# Designing an antibody Fv against mouse Twinfilin-1

Target, the ADF-H domain of mouse Twinfilin-1: SHQTGIQASEDVKEIFARARNGKYRLLKISIENEQLVVGSCSPPSDSWEQDYDSFVLPLLEDKQPCYVLFRLDSQNAQGYEWIFIAWSPDHSHVRQKMLYAATRATLKKEFGGGHIKDEVFGTVKEDVSLHGYKKYLL

Starting Fv, numbered sequentially along each chain: VH: QVQLVQSGAEVKKPGSSVKVSCKASGYTSTFYEIHWVRQAPGQGLEWIGVILPNSGRAAYNQKFKGRATITADKSTSTAYMELSSLRSEDTAVYYCAREDILSSGGGRGLDVWGQGTLVTVSS VL: QIQLTQSPSSLSASVGDRVTITCSASSSVDYLYWYQQKPGKAPKAWIYKASNLVSGVPSRFSGSGSGTDYTLTISSLQPEDFATYYCQQDDRFPLTFGGGTKVEIK

A model of the two together, with the target as the first chain:
Amino acid sequence: SHQTGIQASEDVKEIFARARNGKYRLLKISIENEQLVVGSCSPPSDSWEQDYDSFVLPLLEDKQPCYVLFRLDSQNAQGYEWIFIAWSPDHSHVRQKMLYAATRATLKKEFGGGHIKDEVFGTVKEDVSLHGYKKYLL
Amino acid sequence: QVQLVQSGAEVKKPGSSVKVSCKASGYTSTFYEIHWVRQAPGQGLEWIGVILPNSGRAAYNQKFKGRATITADKSTSTAYMELSSLRSEDTAVYYCAREDILSSGGGRGLDVWGQGTLVTVSS
Amino acid sequence: QIQLTQSPSSLSASVGDRVTITCSASSSVDYLYWYQQKPGKAPKAWIYKASNLVSGVPSRFSGSGSGTDYTLTISSLQPEDFATYYCQQDDRFPLTFGGGTKVEIK
Repeated sequence: SHQTGIQASEDVKEIFARARNGKYRLLKISIENEQLVVGSCSPPSDSWEQDYDSFVLPLLEDKQPCYVLFRLDSQNAQGYEWIFIAWSPDHSHVRQKMLYAATRATLKKEFGGGHIKDEVFGTVKEDVSLHGYKKYLL
Repeated sequence: QVQLVQSGAEVKKPGSSVKVSCKASGYTSTFYEIHWVRQAPGQGLEWIGVILPNSGRAAYNQKFKGRATITADKSTSTAYMELSSLRSEDTAVYYCAREDILSSGGGRGLDVWGQGTLVTVSS
Repeated sequence: QIQLTQSPSSLSASVGDRVTITCSASSSVDYLYWYQQKPGKAPKAWIYKASNLVSGVPSRFSGSGSGTDYTLTISSLQPEDFATYYCQQDDRFPLTFGGGTKVEIK
């Protein structure tokens, strides 16, 4: 029913839990049929800084928004810290850009906002690259 | 039913390489992990690494990083594990095993195993 | 890396005995699994997420525990239960296995 909001299935919530425990470095999240889905996940390889550009940037499609949850190596009281990346490239359909903008808060809630250290928005890959993220911090 | 069929036994000399294949059939999920686990004679199970065919990314036990290469060919539903610079202590049965991570009731561990491939490294 | 320590490493028991195998993790885990392996064969998934029996596993098997301390129990040992049992954590890579517990029938 279109009366239900966008949400994560139990299978997706299980992947979120495993990611928060440290199994995955990265989750790519998309919206399909008004549901949050995991489009890709990646195990850690090296330090978070060494993993970042090579893991994140190839997943970003030139005409399609997505979200990327990227795990830092640091922890807070709730566990590992994460970067929430909202990708909204200029060449995307307007309805897709609006859908992802409207759903951002829901994904943050479903994953657990206390785990998210920083949120980064980008329309070009440089915005959300490691360099772009570090520039955002300043 | 999901089945994993591995390539046959191999005898190798020290310093050479081996590449073991693992062909998957009968499954409907597209979101799974293929793990490689070995067992030396009389010993326990040792995890070598994993590939996530969806992303193409692999992760390795640090013990094998630099010697092991895990890959997948989606067109043939086949994963490969290559181990280089072989030593006598690499003699073991090598298993591939699958974990389905997006199916209903997922998180059932390594639920499908290949039959194993004996690799013997002798001078 | 999460280390798993199984105890005992081997045991010998009579048919009908109650058998308990322990698995201790170096740090807290949420995803703890058990596998049964018979000589010459690949391991089989046996218990998933600490306490759930894989389909076809006899009800005399049970699993319990949380955090760092887990057990596998066989309430009344049968001849077909002669095997080695491994615990395994799936919380984070690298995946790790316990050293195994070999169960022998007297």

All structures and binding outcomes here are computed predictions, not measurements.

## Step 1

Q: What do VH T30I/S104P and VL F93Y do to the starting design?

A: Predicted binding is about the same, so the start remains the running best. VH P104 gives up a backbone hydrogen bond to target D11, VL Y93 rests against target K23 and P43 as the phenylalanine does, and VH position 30 makes no lasting contact either way.

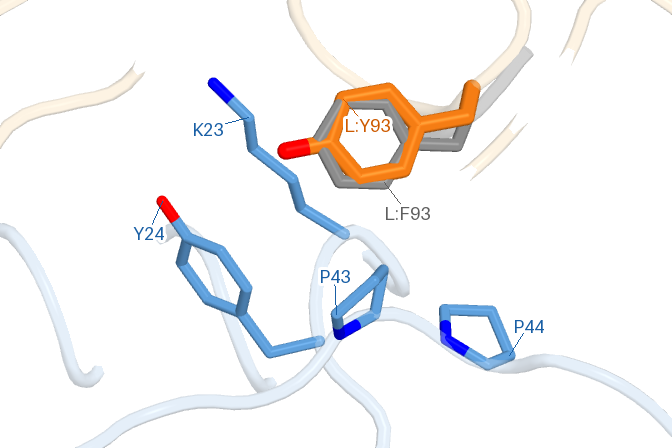
VL F93Y near target K23, Y24, P43 and P44, with the old side chain gray, the new one orange and target residues blue. Each close-up shows one of several predicted models, with close polar atoms joined by dashes; the description keeps to bonds found in a majority of the models.

## Step 2

Q: How does VH I101N, in CDR-H3, fare?

A: The variant is predicted to bind more weakly and is dropped. The isoleucine grazes target I15, Y24 and C41, whereas the asparagine hydrogen-bonds to target R18 and Y24. The new bonds may not repay the cost of stripping water from an amide in partly nonpolar surroundings.

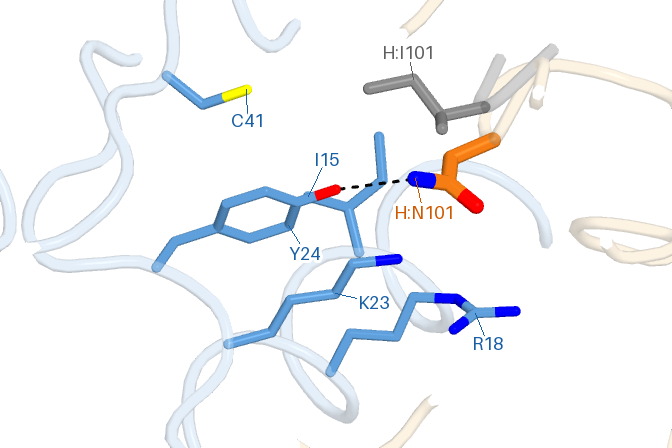
VH I101N with target I15, R18, Y24 and C41.

## Step 3

Q: What follows from VH F31R with VL D90W/R92H?

A: Predicted binding is far weaker, and the set is discarded. VH R31 loses the phenylalanine's packing against target V38, S40 and C41. VL W90 cannot replace the aspartate's salt bridges to target R18 and K23, and VL H92 no longer leans on target G22. Any of these losses could contribute.

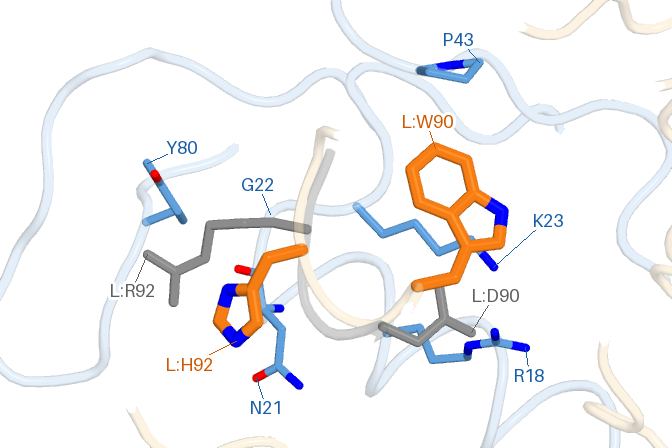
VL D90W/R92H with target R18, N21, G22 and K23.

## Step 4

Q: What happens with just VH S104P and VL F93Y?

A: This design is predicted to bind slightly more tightly and becomes the running best. Again the hydrogen bond to target D11 goes, while packing on target K23 and P43 stays. The contacts do not explain the gain; proline may stiffen CDR-H3, but neither mutation is tested alone.

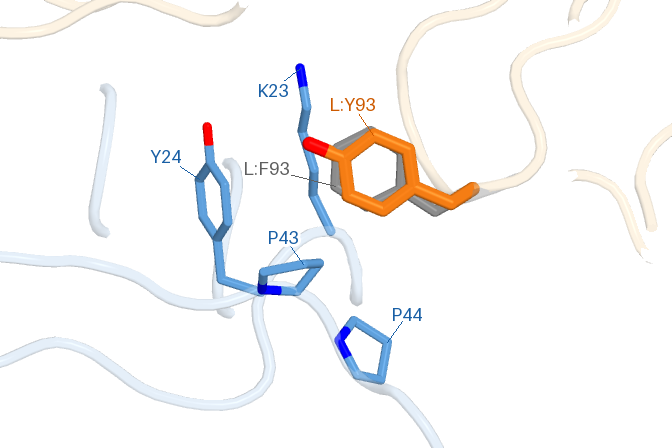
VL F93Y with target K23, Y24, P43 and P44.

## Step 5

Q: How does the running best respond to VH T30I/D100P/G107S?

A: Modelled binding is slightly tighter, and all three are carried forward. VH positions 30 and 100 have no stable hold on the target, and 107 only brushes target R18, before and after. Neighboring VH I101 now packs against target C41, perhaps reflecting a subtly reshaped CDR-H3.

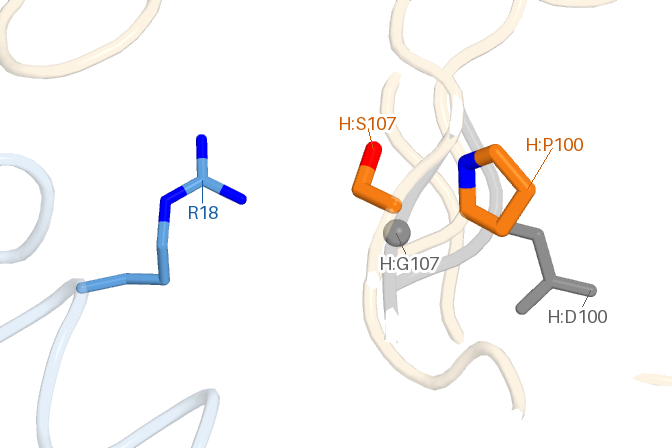
VH D100P/G107S with target R18.

## Step 6

Q: What is the effect of VH F31T with VL R92L?

A: The Fv is expected to bind more weakly, so neither is kept. The small threonine loses the aromatic ring's contact with the target strand at V38, G39 and S40. VL L92 still touches target G22, but its side chain cannot hydrogen-bond to the backbone of target N21.

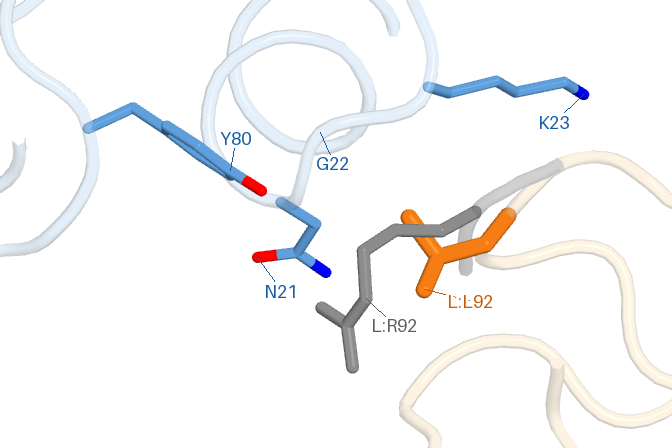
VL R92L with target N21, G22, K23 and Y80.

## Step 7

Q: What comes of VH E33W/R57A?

A: The variant is predicted to bind far more weakly and is set aside. The Fv docks differently, with VH W33 against target R95, M98 and L99. Gone are the glutamate's salt bridge to target K23 and hydrogen bond to Y24, along with the arginine's contacts at target P43, S54 and F55.

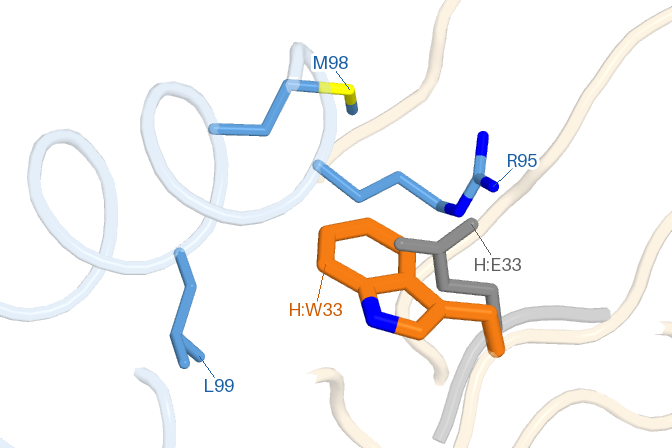
VH E33W with target R95, M98 and L99, the old binder overlaid on the new pose.

## Step 8

Q: How does VH N54L/R57Y/L102K compare with the running best?

A: Computed binding is much weaker, and the running best stands. VH Y57 preserves the arginine's contacts, but VH L54 loses a hydrogen bond to the backbone of target G39. VH K102 loses the leucine's packing on target I15, a nonpolar surface that plausibly suits a charge poorly.

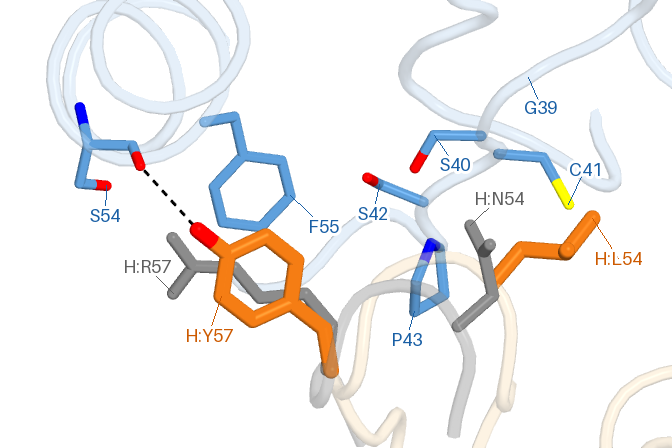
VH N54L/R57Y with target G39 through P43, S54 and F55.

## Step 9

Q: What do VH D111S and VL R92E do together?

A: They weaken predicted binding and are left behind. VH position 111 has no steady contact in either form. VL E92 loses the arginine's packing on target G22 and its bond to the backbone of target N21. Unlike arginine, a charged glutamate cannot donate a hydrogen bond to a carbonyl.

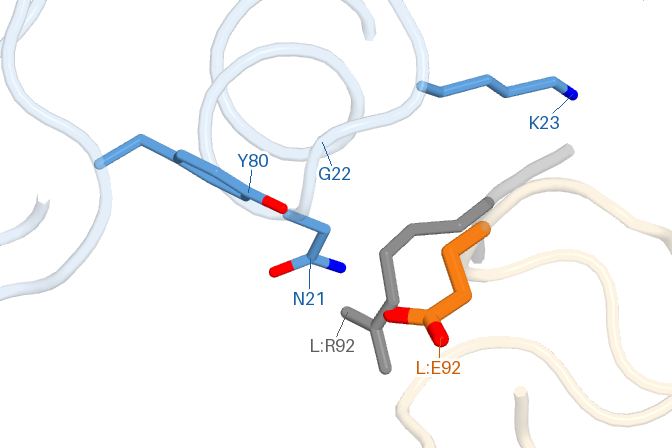
VL R92E with target N21, G22, K23 and Y80.

## Step 10

Q: Where does VH N54H/D111P lead?

A: Predicted binding is essentially unchanged, and the pair is not adopted. Histidine, polar like asparagine, keeps the hydrogen bond to target S40 and trades the backbone of target G39 for that of C41. VH P111 does not engage the target. The salt bridge from VH K65 to target D46 disappears without evident net cost.

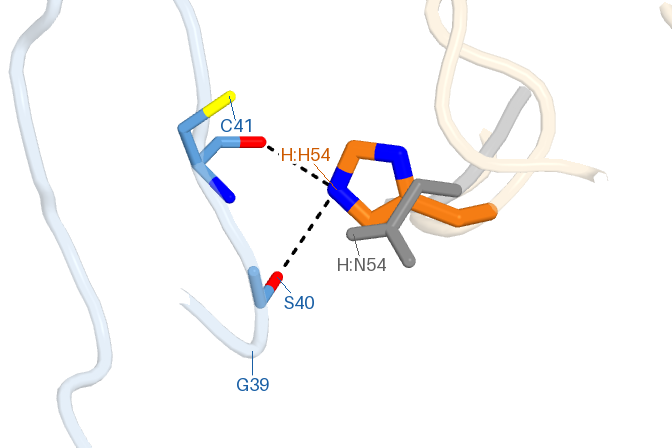
VH N54H with target G39, S40 and C41.

## Step 11

Q: What results from VH F31I/S55N?

A: The design is predicted to bind slightly more weakly and is not retained. VH N55 adds hydrogen bonds to target S40 and S42, but VH I31 reaches only target G39, losing V38 and S40. A branched side chain may cover this strand less well than a flat ring.

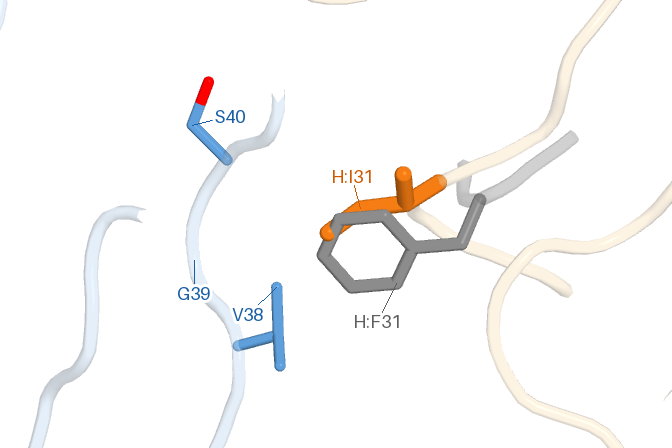
VH F31I with target V38, G39 and S40.

## Step 12

Q: How do VH N54Y/G105N and VL Y93W fare?

A: Modelled binding is far weaker, so all are dropped. VH Y54 loses the hydrogen bonds to target G39 and S40, and VH N105 makes no lasting contact. VL W93 bonds to the backbone of target K23 but leaves P43, while VH E33 loses its salt bridge. The larger rings may disturb the fit.

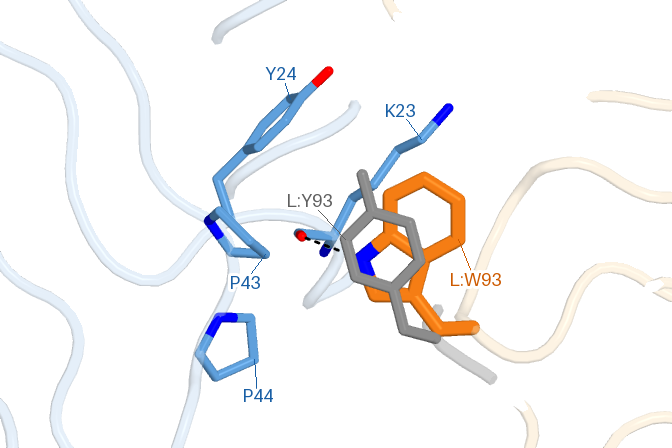
VL Y93W with target K23, Y24, P43 and P44.

## Step 13

Q: What does VH R57G, in CDR-H2, do?

A: The variant is predicted to bind about as tightly, and the running best keeps its arginine. Glycine gives up packing on target P43 and F55 and a hydrogen bond to the backbone of target S54. These contacts seem dispensable, which points to VH E33W as the likelier cause in step 7.

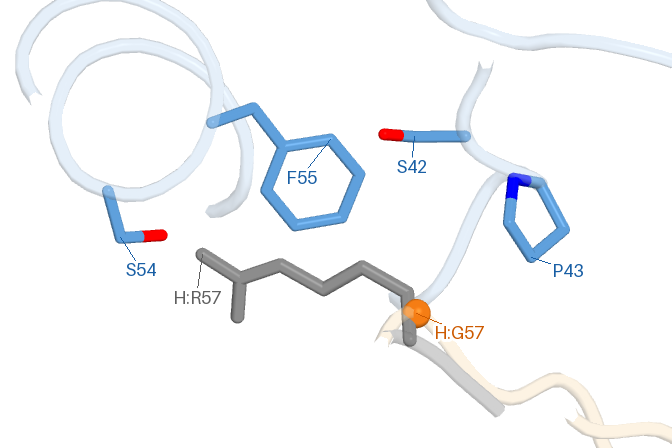
VH R57G with target S42, P43, S54 and F55.

## Step 14

Q: What is the effect of VH D111T, at the base of CDR-H3?

A: Predicted binding tightens slightly, giving a new running best. Neither residue makes steady contact with the target, though VH N54 gains a hydrogen bond to the backbone of target C41. The benefit belongs to this mutation but is presumably indirect; serine and proline here, each paired with another mutation, bring no gain.

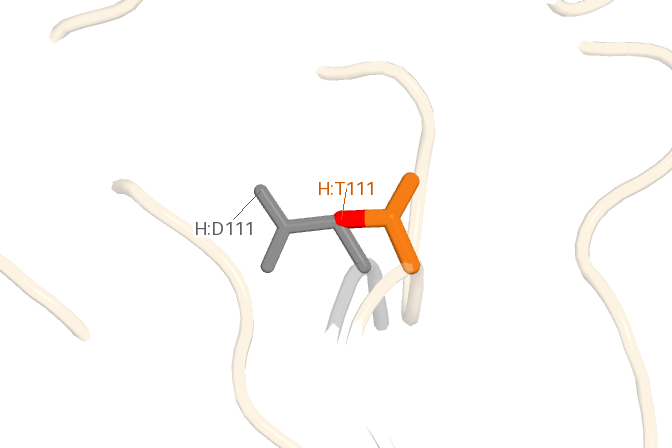
VH D111T, with no target residue close enough to draw.

## Step 15

Q: What happens with VH F31L/P104S and VL L95P?

A: The Fv is expected to bind far more weakly, and the set is rejected. VH L31 holds target V38 but loses G39, while the other two positions have no stable contact before or after. Such modest changes hardly explain the large drop; removing one proline and adding another may alter loop shape.

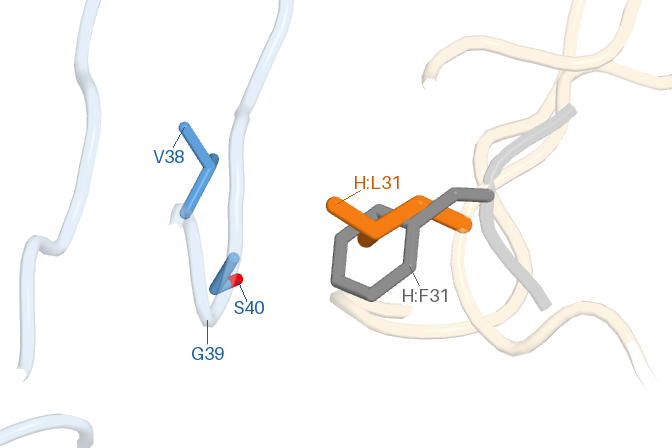
VH F31L with target V38, G39 and S40.

## Step 16

Q: What follows from VH P53M with VL V29I/V54A?

A: The design is predicted to bind slightly more tightly, and all three are kept. These positions, in CDR-H2, CDR-L1 and CDR-L2, lack persistent target contacts in either form, so the interface offers no explanation.

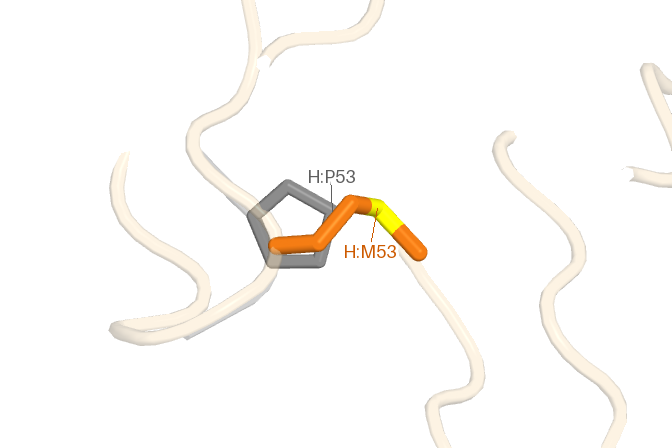
VH P53M, with no target residue near enough to show.

## What this target wants from a binder

The overall best, from step 16, carries VH T30I/P53M/D100P/S104P/G107S/D111T and VL V29I/V54A/F93Y. Through accumulated slight gains, it is predicted to bind far more tightly than the start.

Final design: VH: QVQLVQSGAEVKKPGSSVKVSCKASGYTSIFYEIHWVRQAPGQGLEWIGVILMNSGRAAYNQKFKGRATITADKSTSTAYMELSSLRSEDTAVYYCAREPILSPGGSRGLTVWGQGTLVTVSS VL: QIQLTQSPSSLSASVGDRVTITCSASSSIDYLYWYQQKPGKAPKAWIYKASNLASGVPSRFSGSGSGTDYTLTISSLQPEDFATYYCQQDDRYPLTFGGGTKVEIK

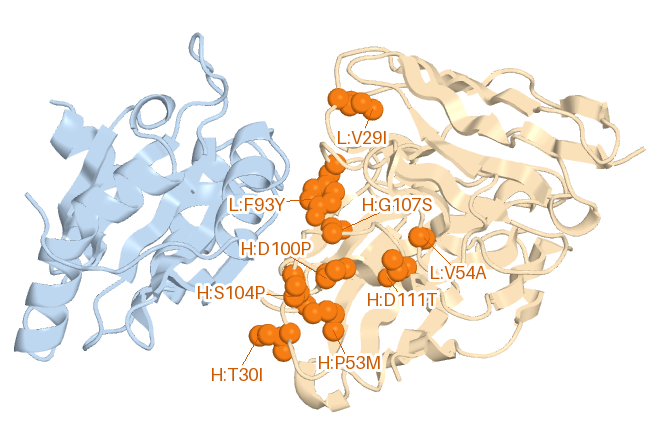
The whole final complex, with the target pale blue, the binder pale orange and side chains that differ from the start as orange spheres.

The predictions favor acidic side chains facing the target's basic patch: VH E99 and VL D90 pair with target R18 and K23, and VH E33 with K23. Nearby, they favor arginine at VL 92, which reaches target N21 and G22. The best design also sets VL Y31 against target E14 and R18, and VL Y93 against target K23 and P43.

Along the target strand from V38 to S42, the favored arrangement has phenylalanine at VH 31, leucine at VH 52 and a modestly sized hydrogen-bonding residue at VH 54. Nonpolar VH I101 and L102 cover target I15. VH R57 appears to matter less than its contacts suggest.

The predictions argue against tryptophan in place of the acids and against polar residues over target I15. Every variant replacing VH F31 or VL R92 also has weaker predicted binding, although each includes other mutations. The modelled gains come from preserving this core while changing mostly loop positions that touch the target little or not at all.